# Mutations in an antibody Fv against a Pseudomonas winged helix-turn-helix domain-containing protein

Target sequence: MNKKKADQTANHNHSPCHSTSAFAQRARILERLREGPADTLSLRCDLSVLMPAPRVLELKQRGFDIETHRISTIDENGTVHHGVALYVLREVAK

Starting Fv: VH: QVQLVQSGAEVKKPGASVKVSCKASGYTFKYYSINWVRQAPGQGLEWMGEIFPFFNGTYYDEKFQGRVTMTRDTSISTAYMELSRLRSDDTAVYYCARYGYGPTRREDYWGQGTTVTVSS VL: DIQMTQSPSFLSASVGDRVTITCRASQSVQSYLAWYQQKPEKAPKRLIYKASTLQSGVPSRFSGSGSGTEFTLTISSLQPEDFATYYCQQDRKYPFTFGQGTKLEIK

Predicted starting complex, target first:
Amino acid sequence: MNKKKADQTANHNHSPCHSTSAFAQRARILERLREGPADTLSLRCDLSVLMPAPRVLELKQRGFDIETHRISTIDENGTVHHGVALYVLREVAK
Amino acid sequence: QVQLVQSGAEVKKPGASVKVSCKASGYTFKYYSINWVRQAPGQGLEWMGEIFPFFNGTYYDEKFQGRVTMTRDTSISTAYMELSRLRSDDTAVYYCARYGYGPTRREDYWGQGTTVTVSS
Amino acid sequence: DIQMTQSPSFLSASVGDRVTITCRASQSVQSYLAWYQQKPEKAPKRLIYKASTLQSGVPSRFSGSGSGTEFTLTISSLQPEDFATYYCQQDRKYPFTFGQGTKLEIK
């Protein structure tokens, strides 16, 4: 009886949201925001940024022109979430 | 080449709804927001709202008071704006637009406009 | 909401004239202001963003200045193709409101 060994998509290797420095997290946020606006959930889930608001504040303090807006999102179940932070990188600081 | 192509002109009665489509090509649709702007005959531009296709985020101008819904279908690169409970003062040309945000998104692109006429 | 008020609403000028259009915001928008040109029967086209940055392909006779609540669009030497309506728009804070427009006619 041959069982195929499942590839280990789970996860001792799933620690990216806990293993990266604040410097690395800021770099990932900047790279993502250069491609367009991103909401706080995208930064947490897609970029492994545990606390996006402090990292964005640090970027603003470093001269990056990042705006915060509040938007609504609709999830796959049709539930509306209000007041979701949306971050927008404008031009690079002068 | 970036292009936004909108659905054709509509004639509606008061109380009806209209759904305008905006099909995008020449770029990765889900990475850019779509703004909706209208213009009544002989009047100025009026911003209606914005949709972010990637995470289905929206913001609507409060003056459309639960009458507007902006949606998208990323599989066909198309955004939609639906306006319900139409009134004669909703007669306008409706534009979809991709504005530039951020340092790499410098150019704006506009659809050709969709004329919606609301008459009793 | 931030109200945007343009002046003048209507302006008549000759080819070669220097033309200035003013936009005032009801509260500070910092530098997050754009200028649009719209010709009859056409979609708007952005000329300037972030108060003073020219879009690619826009003639250098167009310039923008200002910050906070007061902004100007200047056409240094008016050409026949500049015959249009001009709008300012703030994009600092939702909703991203437009000014009421300035119709520029050429004599």

The modelled site on this Pseudomonas protein comprises strand residues within E67–I74 and L86–L89, the helix and loop at R32–D39, and nearby loop residues including D65 and R90. CDR-H2 lies along target I71–I74, CDR-H3 reaches toward target R34–P37, and the light chain meets target E67, H69 and R90.

Antibody residues are marked heavy or light, and numbering is sequential along each chain. All structures are computed, and every binding outcome is a prediction drawn from a modelled interface, not a measurement. Each variant is compared with the parent sequence, the best design up to that point.

## Light F96Q

Light F96, in CDR-L3, makes no consistent contact with the target. On a first computed look, F96Q seems to hurt binding. The variant has no reliable pose, and the contacts do not explain the loss, although the ring may support the neighbouring loops.

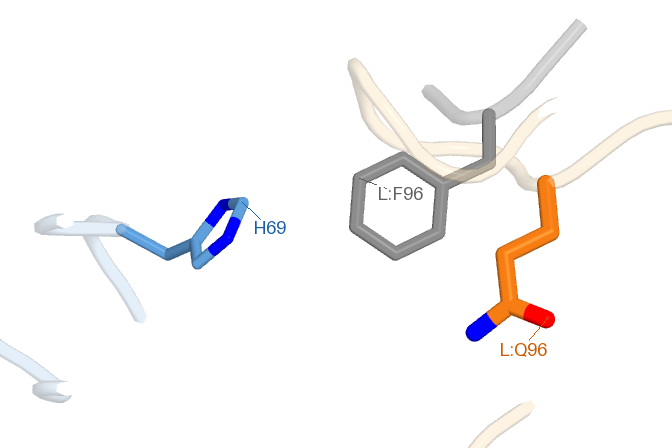
Light F96Q near target H69, with the old side chain gray, the new one orange and target residues blue. These views use one predicted model apiece and draw its polar contacts as dashes; a bond that most other predictions lack is treated as absent in the text.

## Heavy Y101D + light R92H + light Y94R

Heavy Y101 rests on target P37 and V88, light R92 forms a salt bridge with target E67, and light Y94 lies against target H69 and I71. Our model estimates that the combination diminishes binding. Its new contacts are uncertain. Losing aromatic packing and a charge pair together is a plausible cause, but their shares cannot be separated.

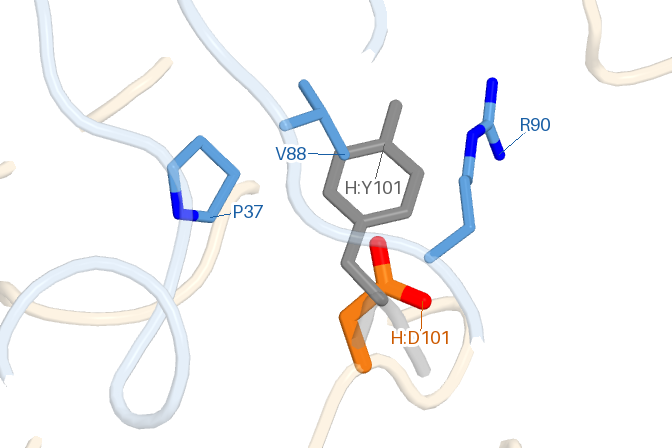
Heavy Y101D, overlaid on the parent pose, with target P37, V88 and R90.

## Heavy N56K

Heavy N56, in CDR-H2, shares a backbone-to-backbone hydrogen bond with target I74. With N56K, predicted affinity worsens. No dependable pose emerges. Lysine offers the same backbone groups, so its length, charge or effect on loop shape may be responsible.

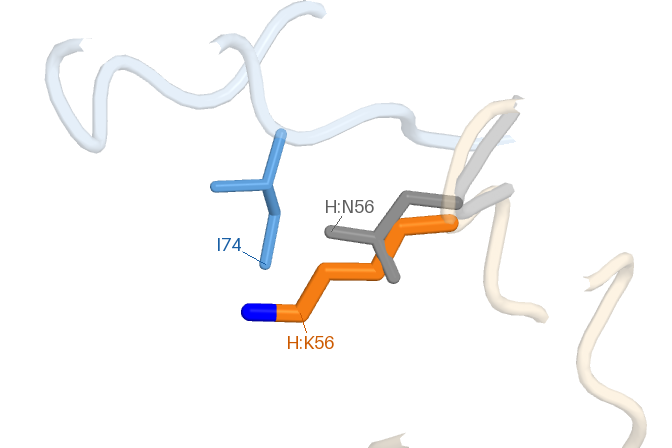
Heavy N56K, overlaid on the parent pose, beside target I74.

## Light Y94N

The ring of light Y94, in CDR-L3, covers target H69 and I71. In silico, Y94N should lower affinity for the target. The model cannot place this variant with confidence, but a short polar amide probably covers these side chains less well than a broad ring.

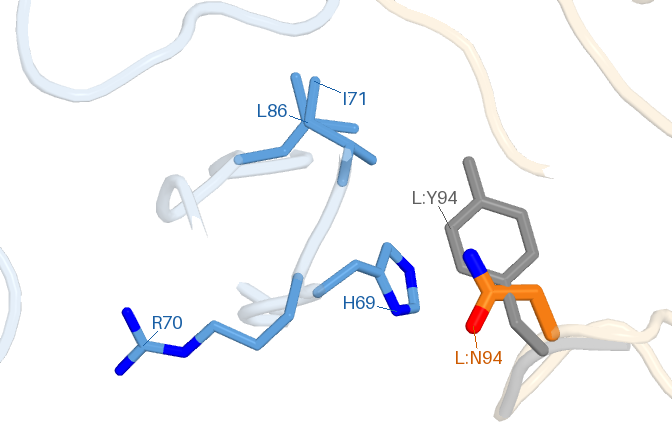
Light Y94N, overlaid on the parent pose, with target H69 and I71.

## Heavy F55E

Heavy F55, in CDR-H2, sits against target D39, I71 and L86. In the F55E variant, the modelled interaction is weakened. Although the pose is uncertain, a carboxylate here would likely give up hydrophobic packing and be repelled by target D39.

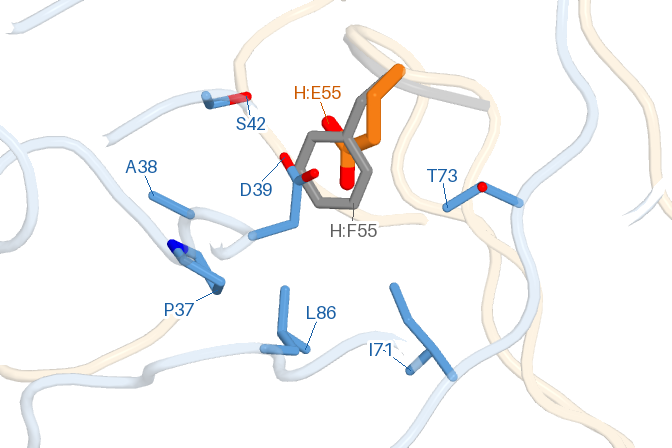
Heavy F55E, overlaid on the parent pose, among target D39, I71 and L86.

## Heavy N56S + heavy G57Y + light Q30Y

Heavy N56 bonds to the backbone of target I74, heavy G57 skims target I71–T73, and light Q30 in CDR-L1 grazes target E67. At first pass, these mutations seem to hurt predicted binding. No clear binding mode results. Tyrosine in place of glycine could crowd the target strand, though no mutation is isolated here.

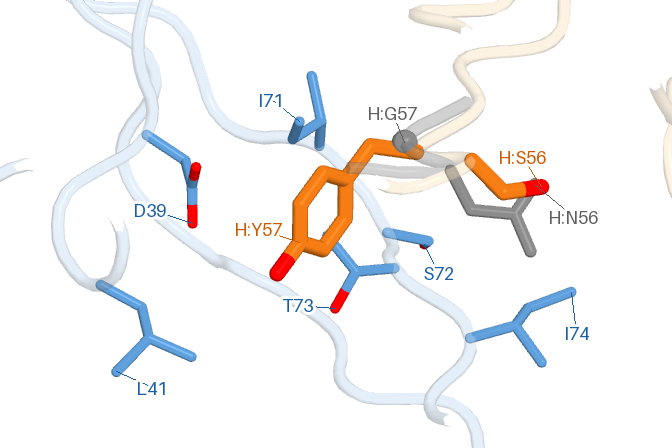
Heavy G57Y + heavy N56S, overlaid on the parent pose, along target I71–I74.

## Light Y49N + light D91E + light F96A

Light Y49, a framework residue, brushes target E91. Light D91 holds target R90 through a salt bridge and a backbone hydrogen bond, while light F96 has no lasting contact. The model estimates diminished binding. The new geometry is unresolved. Glutamate keeps the charge, so its extra length or the removal of the aromatic rings may be the cost.

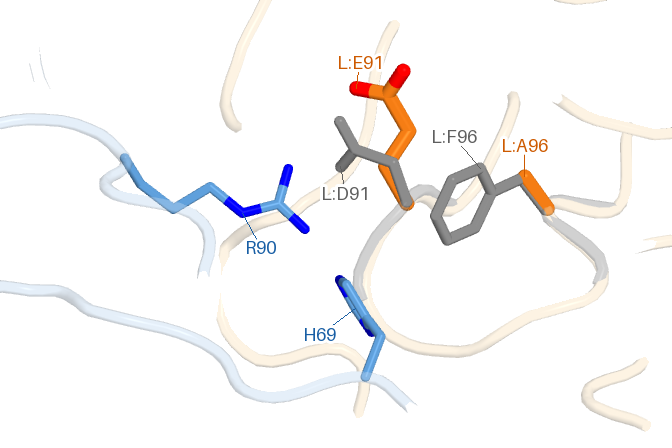
Light D91E + light F96A, overlaid on the parent pose, with target H69 and R90.

## Light R92Y

Light R92, in CDR-L3, lies against target E67 and pairs with its charge. With R92Y, computed affinity worsens. The variant has no trustworthy pose. A neutral ring cannot form the salt bridge, which probably matters in this parent sequence.

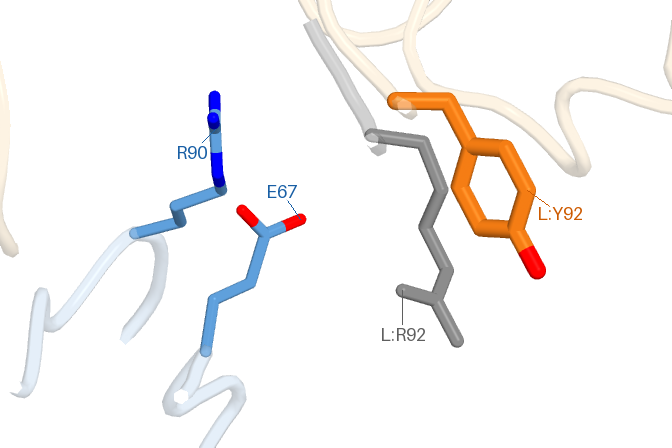
Light R92Y with target E67 and R90.

## Heavy G102I + light K50R + light Y94N

Heavy G102 in CDR-H3 just reaches target L89, light K50 in CDR-L2 rests on target E91, and light Y94 covers target H69 and I71. In silico, the combination should lower affinity. New contacts cannot be assigned. Light Y94N is unfavourable alone and may account for the loss, leaving the other mutations unjudged.

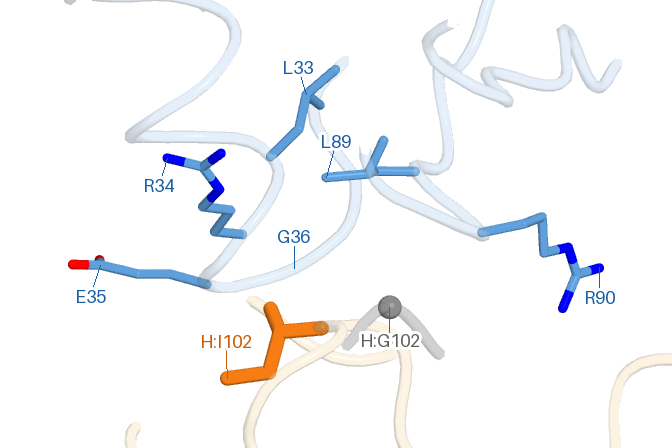
Heavy G102I near target L33–G36, L89 and R90.

## Light Y94R

This mutation puts arginine in place of the ring that meets target H69 and I71. In the Y94R variant, the predicted interaction is weakened. Its placement is uncertain, but a flexible, charged side chain seems a poor match for this partly hydrophobic surface.

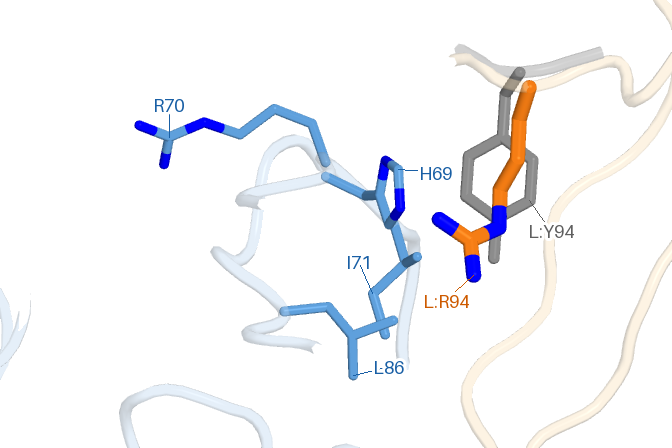
Light Y94R, overlaid on the parent pose, with target H69, R70 and I71.

## Light Y94I

Here isoleucine replaces light Y94 over target H69 and I71. A quick computed comparison suggests that Y94I hurts binding. Again no firm pose is found. Since asparagine, arginine and isoleucine all fall short, the position probably favours a flat aromatic surface over hydrophobicity alone.

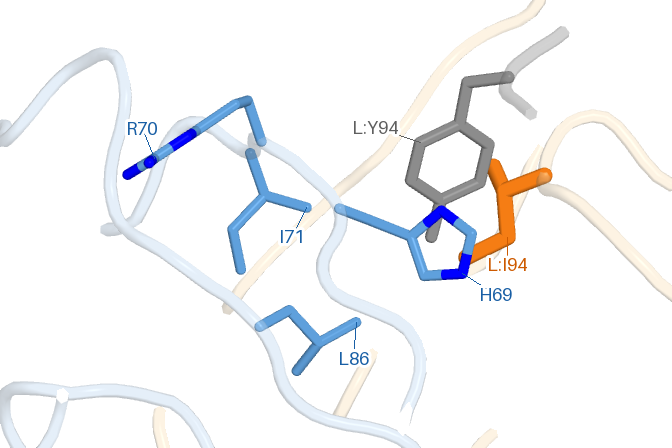
Light Y94I with target H69, I71 and L86.

## Heavy R105A

Heavy R105, in CDR-H3, leans on target E35 without forming a salt bridge. Our model estimates that R105A boosts binding, and the variant becomes the parent sequence.

Alanine makes no persistent target contact. Light R92 gains a backbone hydrogen bond to target R90, although their positive charges also come close. Heavy P103 loses its packing with target L89, heavy T104 its hydrogen bond to the target R34 backbone, and light D91 its salt bridge with target R90. These contacts do not readily explain the gain; a smaller side chain may let the loop settle more easily.

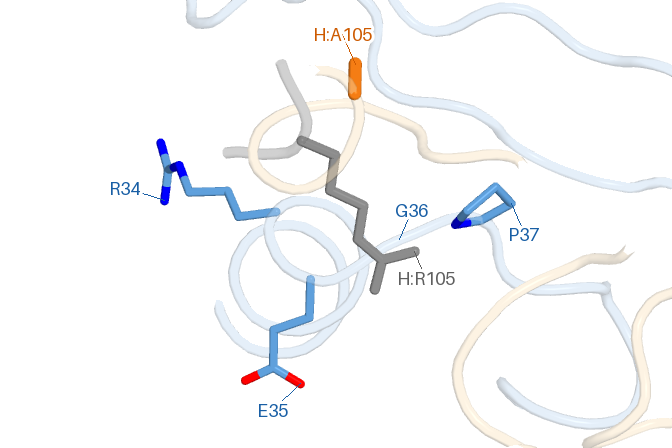
Heavy R105A beside target R34–P37.

## Heavy G57R

Heavy G57 lightly contacts target I71–T73, between the CDR-H2 residues that bond to that strand. With G57R, predicted affinity worsens sharply. No credible pose remains. As with tyrosine here, a large side chain may obstruct backbone pairing or disfavour a conformation that glycine permits.

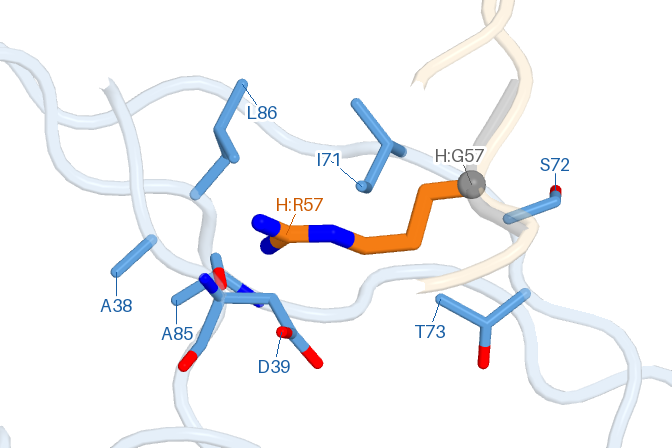
Heavy G57R, overlaid on the parent pose, with target D39, I71–T73 and L86.

## Heavy N56I

Heavy N56 pairs with target I74 through the main chain. In silico, N56I should lower affinity. Isoleucine packs against target I74, but the hydrogen bond disappears. Elsewhere, heavy Y101 gains contact with target R90, and the close approach of like charges between light R92 and target R90 is relieved. The branched side chain may disturb strand pairing, at a cost the added packing does not repay.

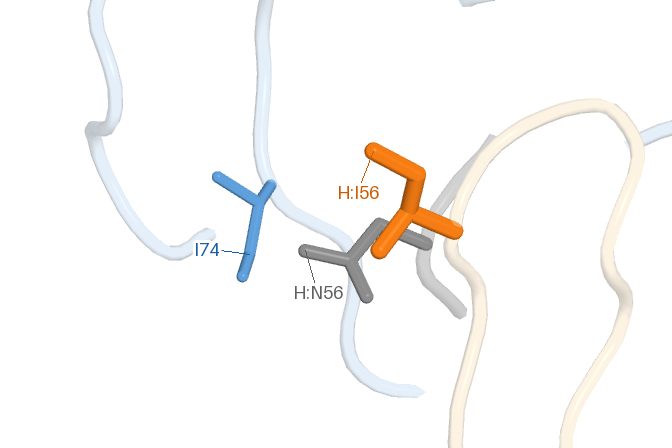
Heavy N56I beside target I74.

## Heavy Y59D

Heavy Y59, in CDR-H2, has only marginal contact with target R70 and I71. In the Y59D variant, the modelled interaction is greatly weakened. The pose is unresolved, and so light a contact hardly explains the size of the loss. The ring may brace the loop or shield the adjacent backbone pairing from water.

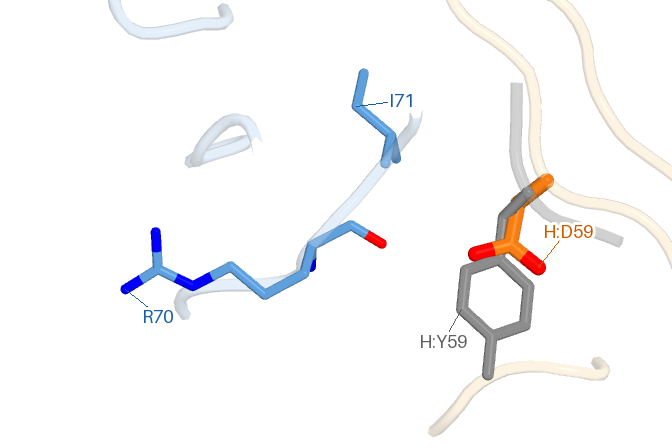
Heavy Y59D with target R70 and I71.

## Heavy F54Q

Heavy F54, in CDR-H2, only grazes target D46. On a first computed look, F54Q seems to help binding, and it joins heavy R105A in the parent sequence.

Glutamine forms a hydrogen bond with target R32. Light Y94 regains packing against target I71, and the charges of light R92 and target R90 are no longer close. An amide probably suits this charged patch better than a phenyl ring with little to bury against.

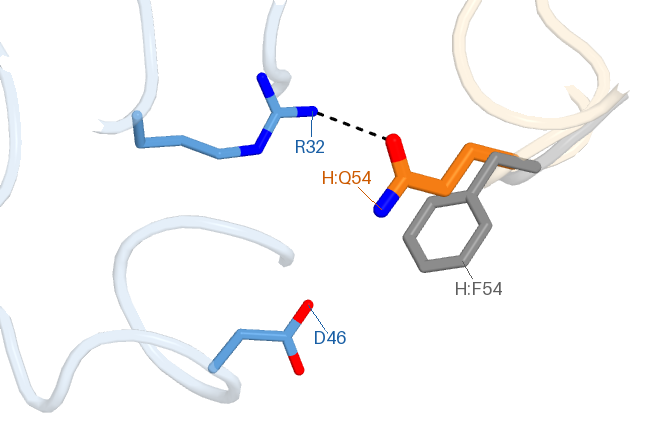
Heavy F54Q with target R32 and D46.

## Heavy N56S + heavy P103D + light D91W

Heavy N56 bonds to the target I74 backbone, and heavy P103 brushes target R34, L89 and E91. In this parent sequence, light D91 again has both its salt bridge and its backbone hydrogen bond with target R90. The model estimates greatly diminished binding. No convincing pose is obtained. Tryptophan removes a charge pair and replacing proline may loosen CDR-H3, but any of the mutations could contribute.

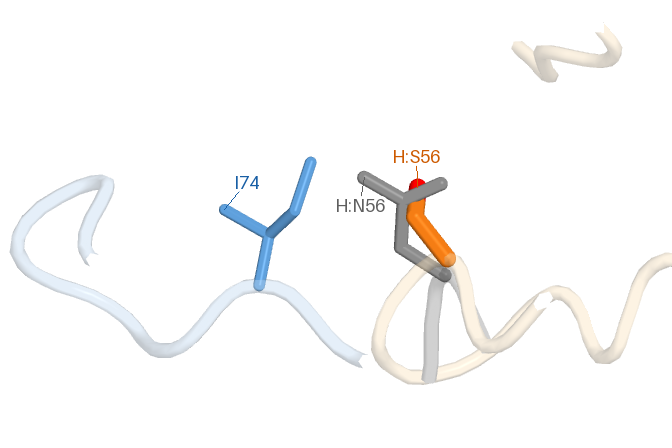
Heavy N56S beside target I74.

## Heavy Y101L + heavy T104Q + light R92Y

Heavy Y101 rests on target P37 and V88, heavy T104 just reaches target R34 and E35, and light R92 forms a salt bridge with target E67. With these mutations, predicted affinity improves, and all are carried forward.

Heavy L101 keeps the contact with target V88. Heavy Q104 bonds to the backbone of target E35 and lies over target G36 and P37. Light Y92 packs against target E67, and heavy Y59 now presses on target I71. The longer glutamine may take over the surface at target P37 that leucine leaves open. No single mutation can be credited, and light R92Y, unfavourable alone in the starting design, may be either helpful or merely tolerated here.

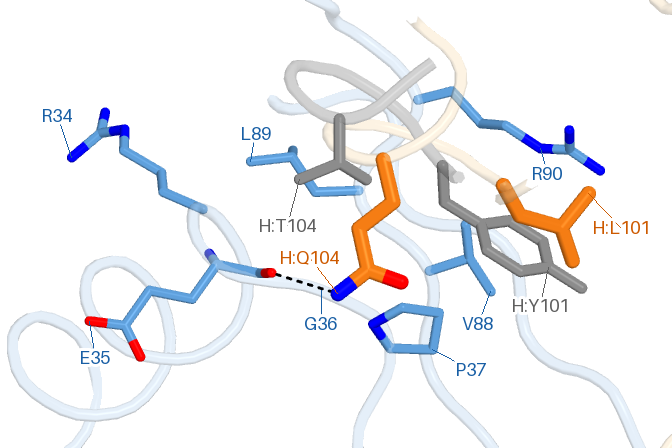
Heavy Y101L + heavy T104Q with target R34–P37 and V88–R90.

## Heavy F54Q + heavy Y101L + heavy T104Q + heavy R105A + light R92Y

The best design overall carries these mutations. It is predicted to bind far better than the starting Fv, and its interface is modelled with moderate confidence.

Final Fv: VH: QVQLVQSGAEVKKPGASVKVSCKASGYTFKYYSINWVRQAPGQGLEWMGEIFPQFNGTYYDEKFQGRVTMTRDTSISTAYMELSRLRSDDTAVYYCARYGLGPQAREDYWGQGTTVTVSS VL: DIQMTQSPSFLSASVGDRVTITCRASQSVQSYLAWYQQKPEKAPKRLIYKASTLQSGVPSRFSGSGSGTEFTLTISSLQPEDFATYYCQQDYKYPFTFGQGTKLEIK

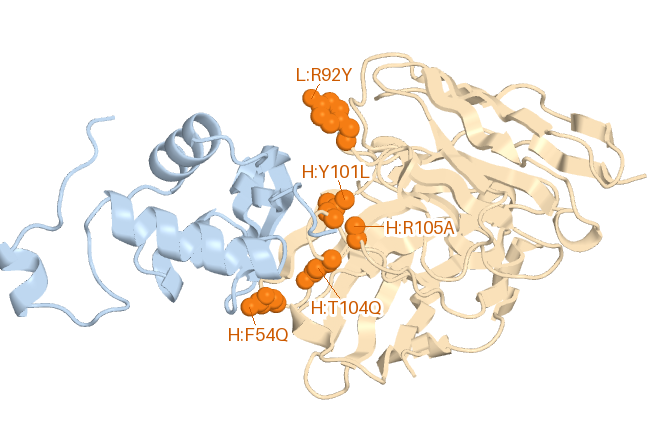
The whole final complex, with the target pale blue, the antibody pale orange and side chains that differ from the start as orange spheres.

## What this target wants from a binder

The predictions favour a CDR-H2 that pairs with the target strand, with heavy N56 and T58 bonding backbone to backbone with target I74 and S72, and glycine between them. Aromatic residues surround this pairing: heavy F52 on target P37 and L86, heavy F55 on target A38, D39, I71 and L86, heavy Y59 on target I71, and light Y94 on target H69 and I71.

At the polar margins, they favour hydrogen-bonding groups: glutamine at heavy 54 for target R32, light Y32 for target D65, and the backbone of light D91 for target R90. In CDR-H3, alanine is preferred to arginine at heavy 105. Leucine at heavy 101, glutamine at heavy 104 and tyrosine at light 92 are supported only as a set.

The predictions argue against bulk at heavy 57, lysine or isoleucine at heavy 56, acidic residues at heavy 55 or 59, and loss of the ring at light 94. Sparse contact does not make a position free to change: heavy G57, heavy Y59 and light F96 touch the target little or not at all in the starting design, yet the substitutions tried at each lower predicted affinity.